The starting design is a 68-residue minibinder that lays two helices against its target, a gp436 family protein from Bilophila.

Target sequence: MAGVTVYATPDQLVALFGEDEMLTLAAGADGELDEARITAAIEWASSEADSYLSARYPTPISPVPPILTNVVGDIARYRLTGHNTLENEVILRRYEKAIEWLLRIAKGLADLPGQDAGGESGDGTDGVGITPGARDWT

Starting binder: NLKKEEEKLKKLIKRLIKLIKVLIEVLIYWLKKGNPKMAKHWKKQIKEAKRLLKRTIKKLEKAKKESQ

All structures and effects here are computed rather than measured, and real binding may differ.

On the binder's first helix, Leu12, Arg15, Leu16, Leu19, Val22 and Tyr29 follow a target helix from Glu89 to Lys107, while Val26 and Trp30 meet target Tyr52. On the second, His41 and Trp42 cover the patch around target Trp44, Glu48 and Tyr52, and later residues rest on a target loop at Leu86. This design is the initial reference, and every swap is in the binder.

The first mutant is Val26→Phe, where the valine lies against target Tyr52. The calculation strongly disfavors it and cannot place the binder reliably. An aromatic ring is probably too bulky for this spot, and Val26 stays.

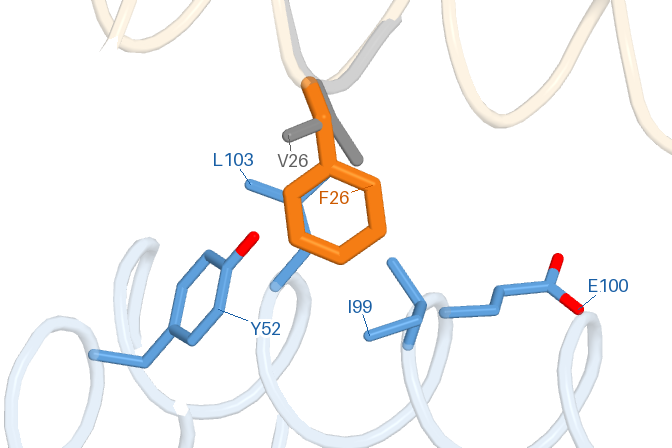
Val26→Phe is overlaid on the reference pose, with the old side chain in gray, the new one in orange, and target Tyr52, Ile99, Glu100 and Leu103 in blue. Here and below, any dashes link polar atoms that lie close in one sampled model; the discussion ignores those that don't recur across predictions.

Arg51→His alters a second-helix residue with no lasting hold on the target. The result is essentially unchanged. Histidine finds no steady partner either, which likely explains the indifference, and Arg51 is retained.

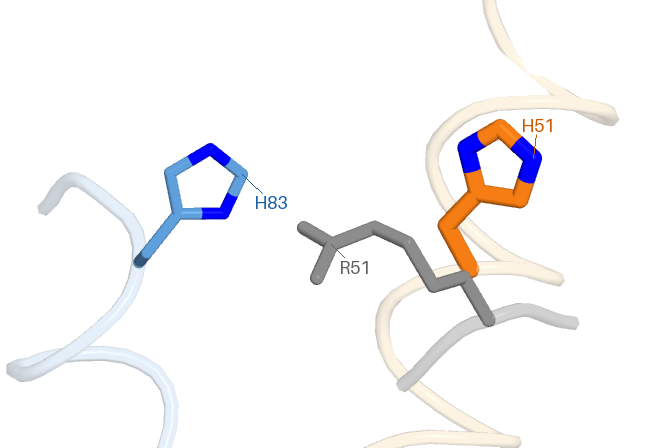
Arg51→His is shown with target His83.

Val26→Ile returns to the valine beside target Tyr52. This mutant is favored and becomes the reference. Isoleucine keeps that contact and also reaches target Ile99 and Leu103, while elsewhere binder Lys59 gains a salt bridge to target Glu87. One extra carbon seems to fill a hydrophobic hollow that cannot take phenylalanine.

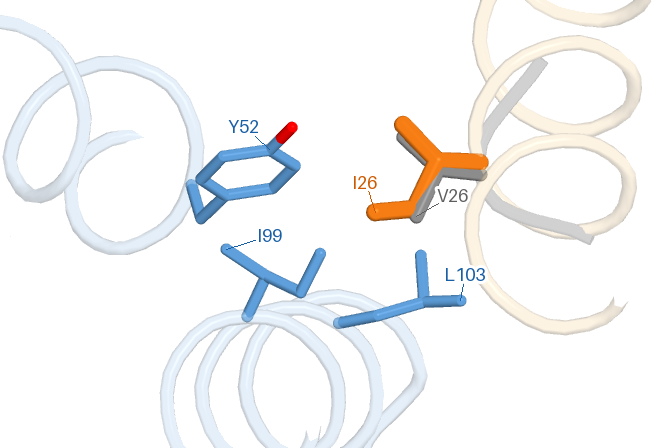
Val26→Ile appears among target Tyr52, Ile99 and Leu103.

Leu12→Ser and Val22→Ile come together on the first helix, where Leu12 touches target Glu87 and Glu89, and Val22 sits against target Glu96, Ile99 and Glu100. The pair is heavily disfavored and is dropped. No dependable binding arrangement emerges. Serine may give up needed nonpolar surface, or isoleucine may crowd its site, but the effects cannot be separated.

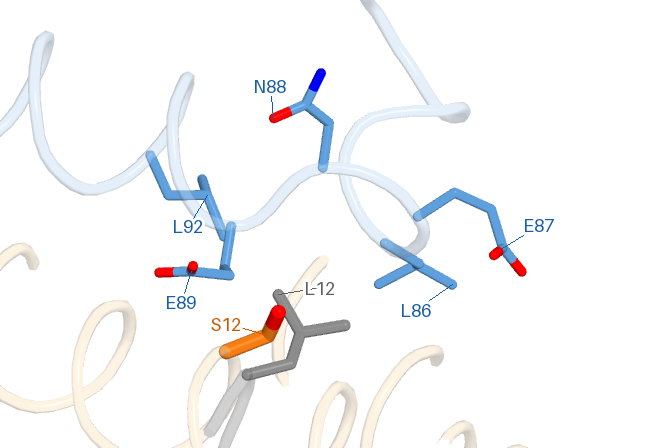
Leu12→Ser is shown by target residues Leu86 to Glu89 and Leu92.

The next mutant combines Lys11→Trp, Lys18→Tyr, Val22→His and Lys59→His. Binder Lys11 and Lys18 graze target Glu89 and Glu96 respectively, Val22 nestles against target Glu96, Ile99 and Glu100, and Lys59 pairs with target Glu87. The calculation disfavors the set by a wide margin, so the reference holds. The binder's placement becomes uncertain. A polar ring in the valine's site is one plausible cause, though any of the swaps could contribute.

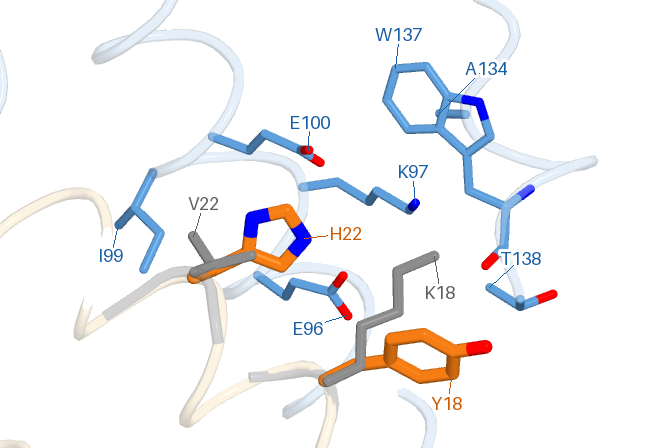
Val22→His and Lys18→Tyr are overlaid on the reference pose near target Glu96, Lys97, Ile99 and Glu100.

Lys18→Val changes only the lysine that brushes target Glu96. It is strongly disfavored, and Lys18 stays. Valine does pack against Glu96, so the contacts do not explain the drop. Losing a positive charge near an acidic surface may play a part.

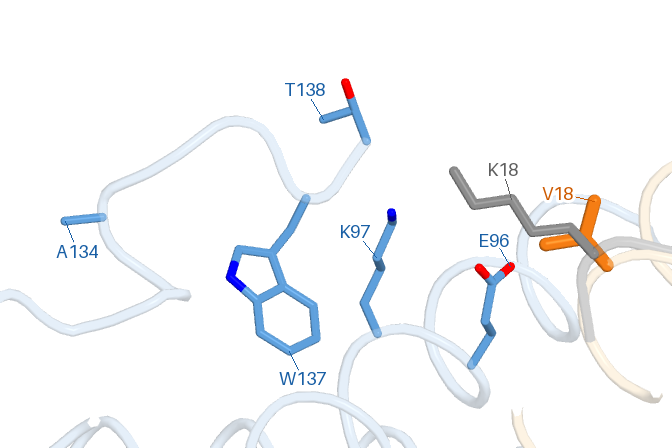
Lys18→Val is drawn with target Glu96, Lys97 and Trp137.

Glu25→Lys reverses the charge of a first-helix residue in slight contact with target Leu103. The calculation disfavors it, and the glutamate remains. The lysine forms a salt bridge with target Glu100, which looks helpful and leaves the result without an evident structural cause.

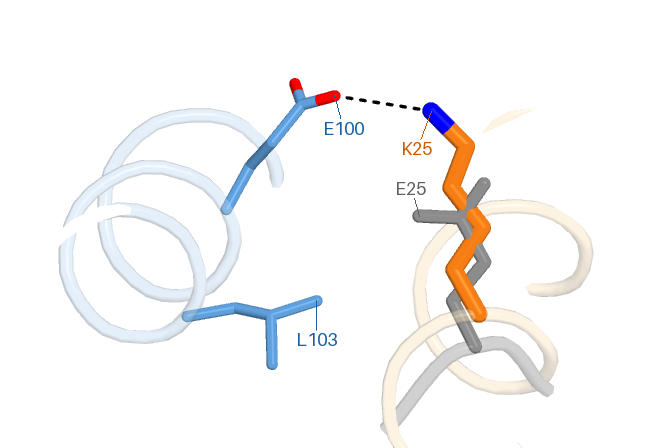
Glu25→Lys is shown beside target Glu100 and Leu103.

Arg15→Gln and Leu19→His alter the middle of the first helix. Arg15 lies on target Glu89, Leu92 and Arg93, forming salt bridges to Glu89 and Glu96 while close to the like charge of Arg93. Leu19 rests on target Tyr95 and Glu96. This mutant is sharply disfavored and set aside. It has no trustworthy docked structure. Burying a polar histidine in place of leucine could be costly, but neither swap is tested alone.

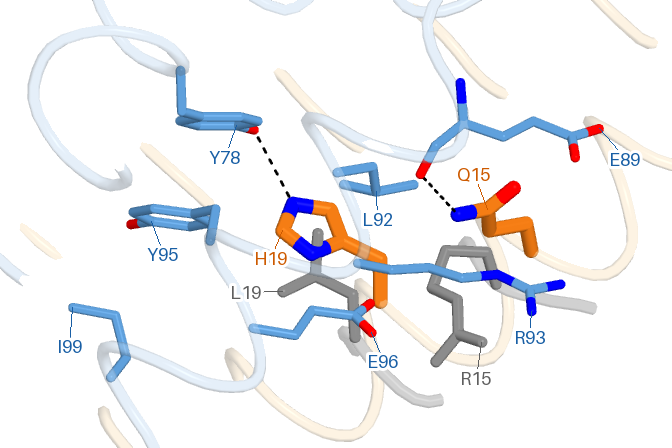
Leu19→His and Arg15→Gln appear with target Glu89, Leu92, Arg93, Tyr95 and Glu96.

Glu5→Arg, early in the first helix, and Gln45→Glu, in the second, replace residues with no steady target contact. The calculation favors the pair, making it the reference. Arg5 forms a salt bridge to target Glu87, as does binder Lys8, and Glu45 just reaches target Tyr78 and Arg79. Both new charges complement their surroundings, a likely reason for the gain, although their shares are unknown.

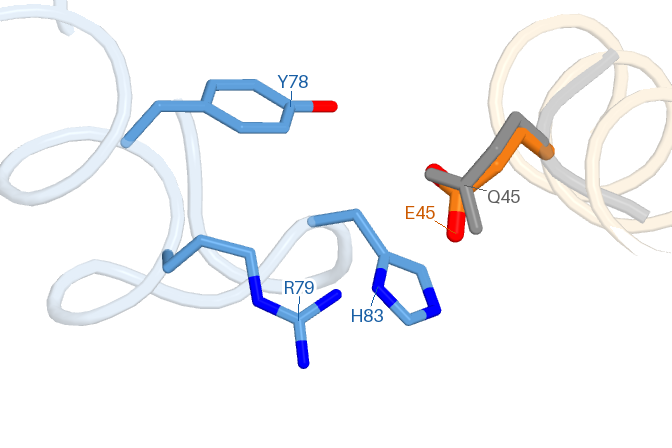
Gln45→Glu is shown with target Tyr78, Arg79 and His83.

Glu48→Asp shortens a second-helix binder residue that leans on target His83. It is neither favored nor disfavored, and is not kept. Aspartate loses that contact, and binder Arg15 loses its salt bridge to target Glu89, suggesting that neither interaction is essential.

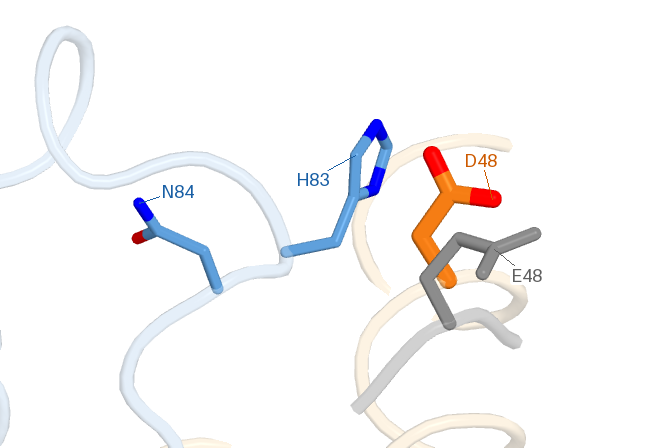
The binder's Glu48→Asp is drawn near target His83 and Asn84.

Lys59→Asp replaces the second-helix lysine that pairs with target Glu87. The calculation shows no real preference, so Lys59 stays. The aspartate now sits near a like charge at little apparent cost, perhaps because this edge is exposed to solvent and binder Arg5 already engages Glu87.

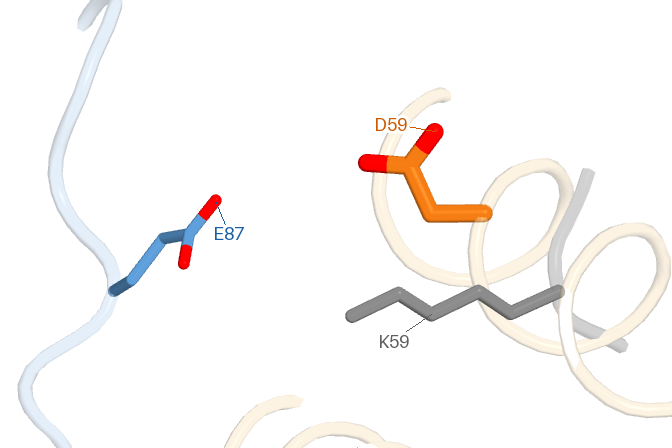
Lys59→Asp is shown with target Glu87.

Arg15→Ala trims the arginine that packs against target Glu89, Leu92 and Arg93 and bridges to Glu89 and Glu96, close to the positive Arg93 and Lys97. The mutant is favored and takes over as the reference. Alanine keeps the packing partners without the salt bridges, and binder Lys8 lets go of target Glu87. Relief from charge repulsion or crowding may outweigh the lost pairings.

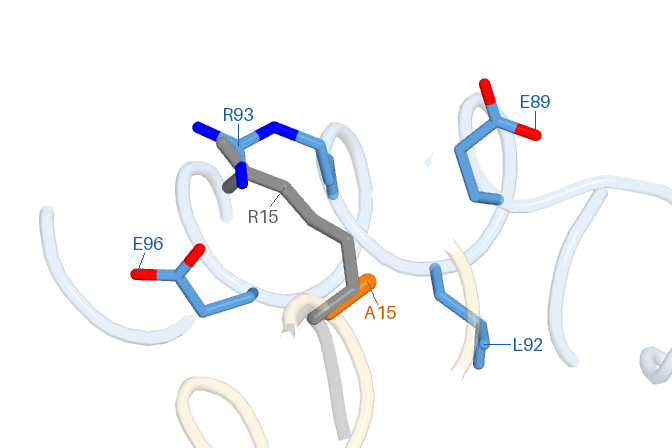
Arg15→Ala appears among target Glu89, Leu92, Arg93 and Glu96.

Trp42→Arg replaces the second-helix tryptophan lying on target Glu48. The calculation strongly disfavors it, and Trp42 is retained. The binder no longer settles into a credible position. Although arginine could in principle pair with glutamate, the site seems to need the broad packing surface of the ring.

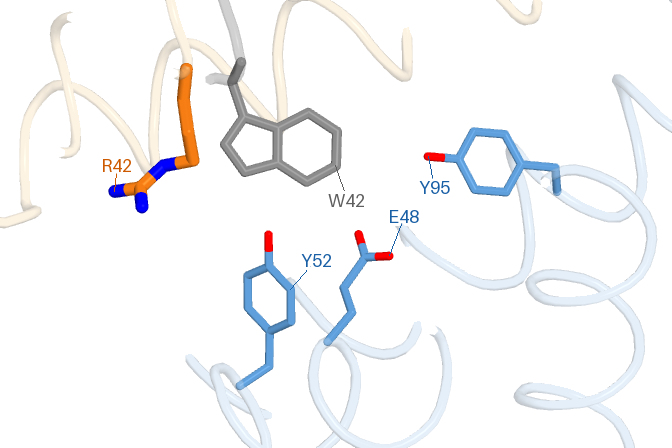
Trp42→Arg is overlaid on the reference pose with target Glu48, Tyr52 and Tyr95.

Tyr29→Ile acts late in the first helix, where the tyrosine spans target Tyr52, Leu103 and Ala106. It is heavily disfavored and discarded. The modelled complex is too uncertain to give new contacts. A shorter, branched side chain probably cannot reach across both target helices as the ring does.

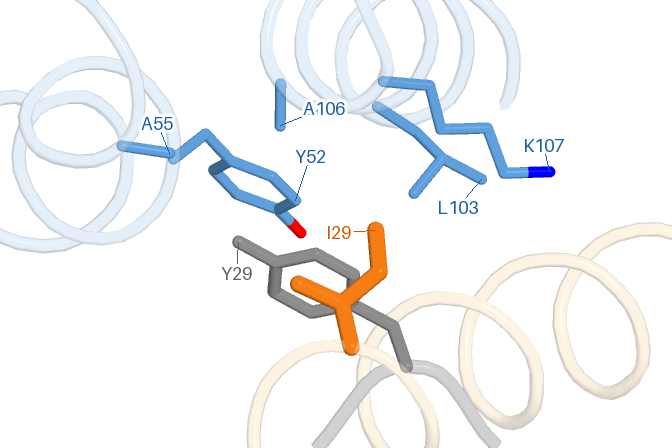
Tyr29→Ile is shown with target Tyr52, Ala55, Leu103, Ala106 and Lys107.

Another mutant joins Ala15→Leu, Val22→Ile, Tyr29→Lys and Glu48→Asp. In the reference, Ala15 touches target Glu89, Leu92 and Arg93; Val22 meets target Glu96, Ile99 and Glu100; Tyr29 covers target Tyr52, Leu103 and Ala106; and binder Glu48 rests on target His83. The combination is strongly disfavored, and none of it is kept. No reliable pose results. Losing the Tyr29 ring is a reasonable suspect given the previous mutant, but added bulk at positions 15 and 22 may also matter.

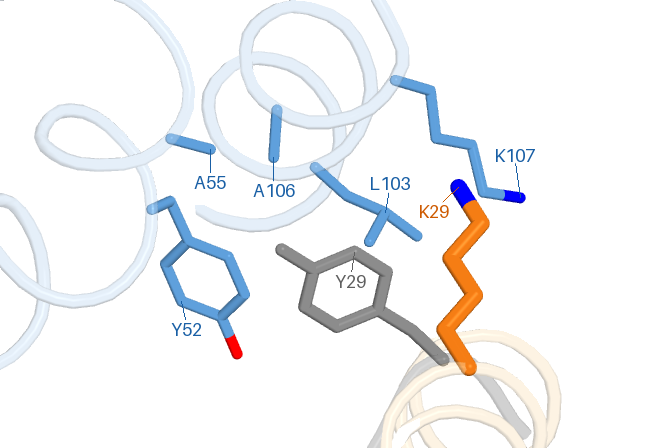
Tyr29→Lys is overlaid on the reference pose near target Tyr52, Leu103 and Ala106.

Leu12→Val, Leu16→Tyr, His41→Phe and Lys64→Ile are spread over both helices. Leu12 contacts target Glu89 and Leu92, Leu16 also meets Leu92, His41 skims target Trp44, and Lys64 has no steady partner. The calculation favors this mutant, and it becomes the reference. Val12 lies on target Glu87 and Glu89, Tyr16 on Leu92, and Phe41 more fully on Trp44, while Ile64 stays out of the interface. Better aromatic packing at Trp44 is a plausible contributor, but no single swap can be credited.

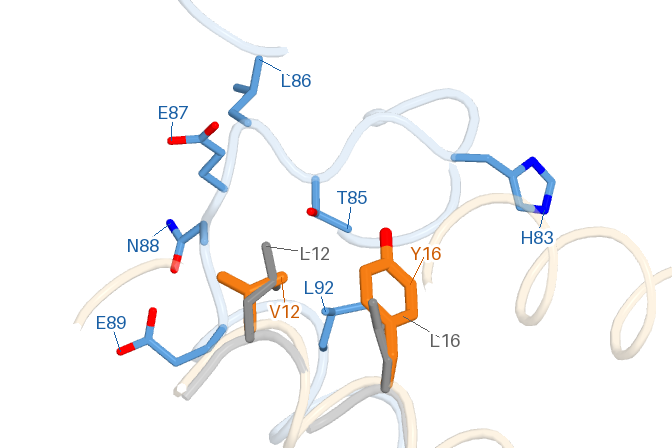
Leu12→Val and Leu16→Tyr are drawn with target His83, Glu87, Glu89 and Leu92.

This last reference is the best design overall, strongly favored over the start and with a confidently predicted interface. It carries Glu5→Arg, Leu12→Val, Arg15→Ala, Leu16→Tyr, Val26→Ile, His41→Phe, Gln45→Glu and Lys64→Ile.

Final binder: NLKKREEKLKKVIKAYIKLIKVLIEILIYWLKKGNPKMAKFWKKEIKEAKRLLKRTIKKLEKAIKESQ

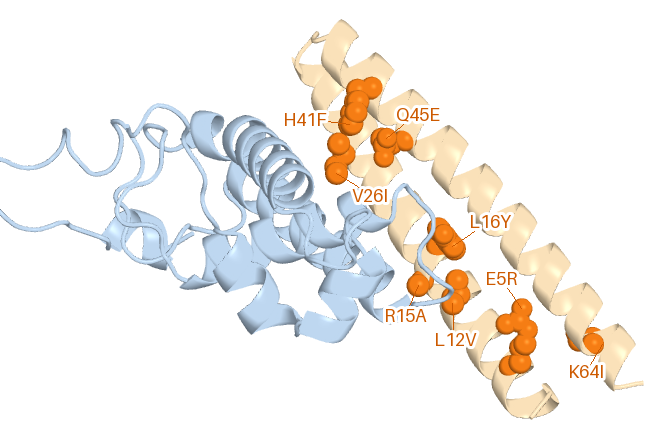
The final complex shows the target in pale blue and the binder in pale orange, with side chains that differ from the start as orange spheres.

Against this target, the predictions favor a closely fitted, mostly nonpolar stripe on the binder's first helix. Val12, Ala15 and Tyr16 cover the area around target Glu89 and Leu92, with small, neutral alanine preferred to arginine at 15. Leu19 and Val22 continue the stripe over target Tyr95 to Glu100, and position 26 does best with a medium aliphatic side chain that reaches target Ile99 and Leu103. Aromatic rings suit binder positions 29 and 30, by target Tyr52, and positions 41 and 42, on target Trp44 and Glu48.

At the rim, the predictions favor a positive residue at binder position 5 together with a negative one at 45, which in the final model pair with target Glu87 and Arg79. Binder positions 48, 51 and 59 tolerate the single swaps tried, whereas Lys18 and Glu25 are better left in place, and a new salt bridge alone is no assurance of better predicted binding. The changes to avoid are a bulky ring at 26, loss of the ring at 29 or 42 and, less certainly because they come only in combination, polar residues at 12, 19 or 22.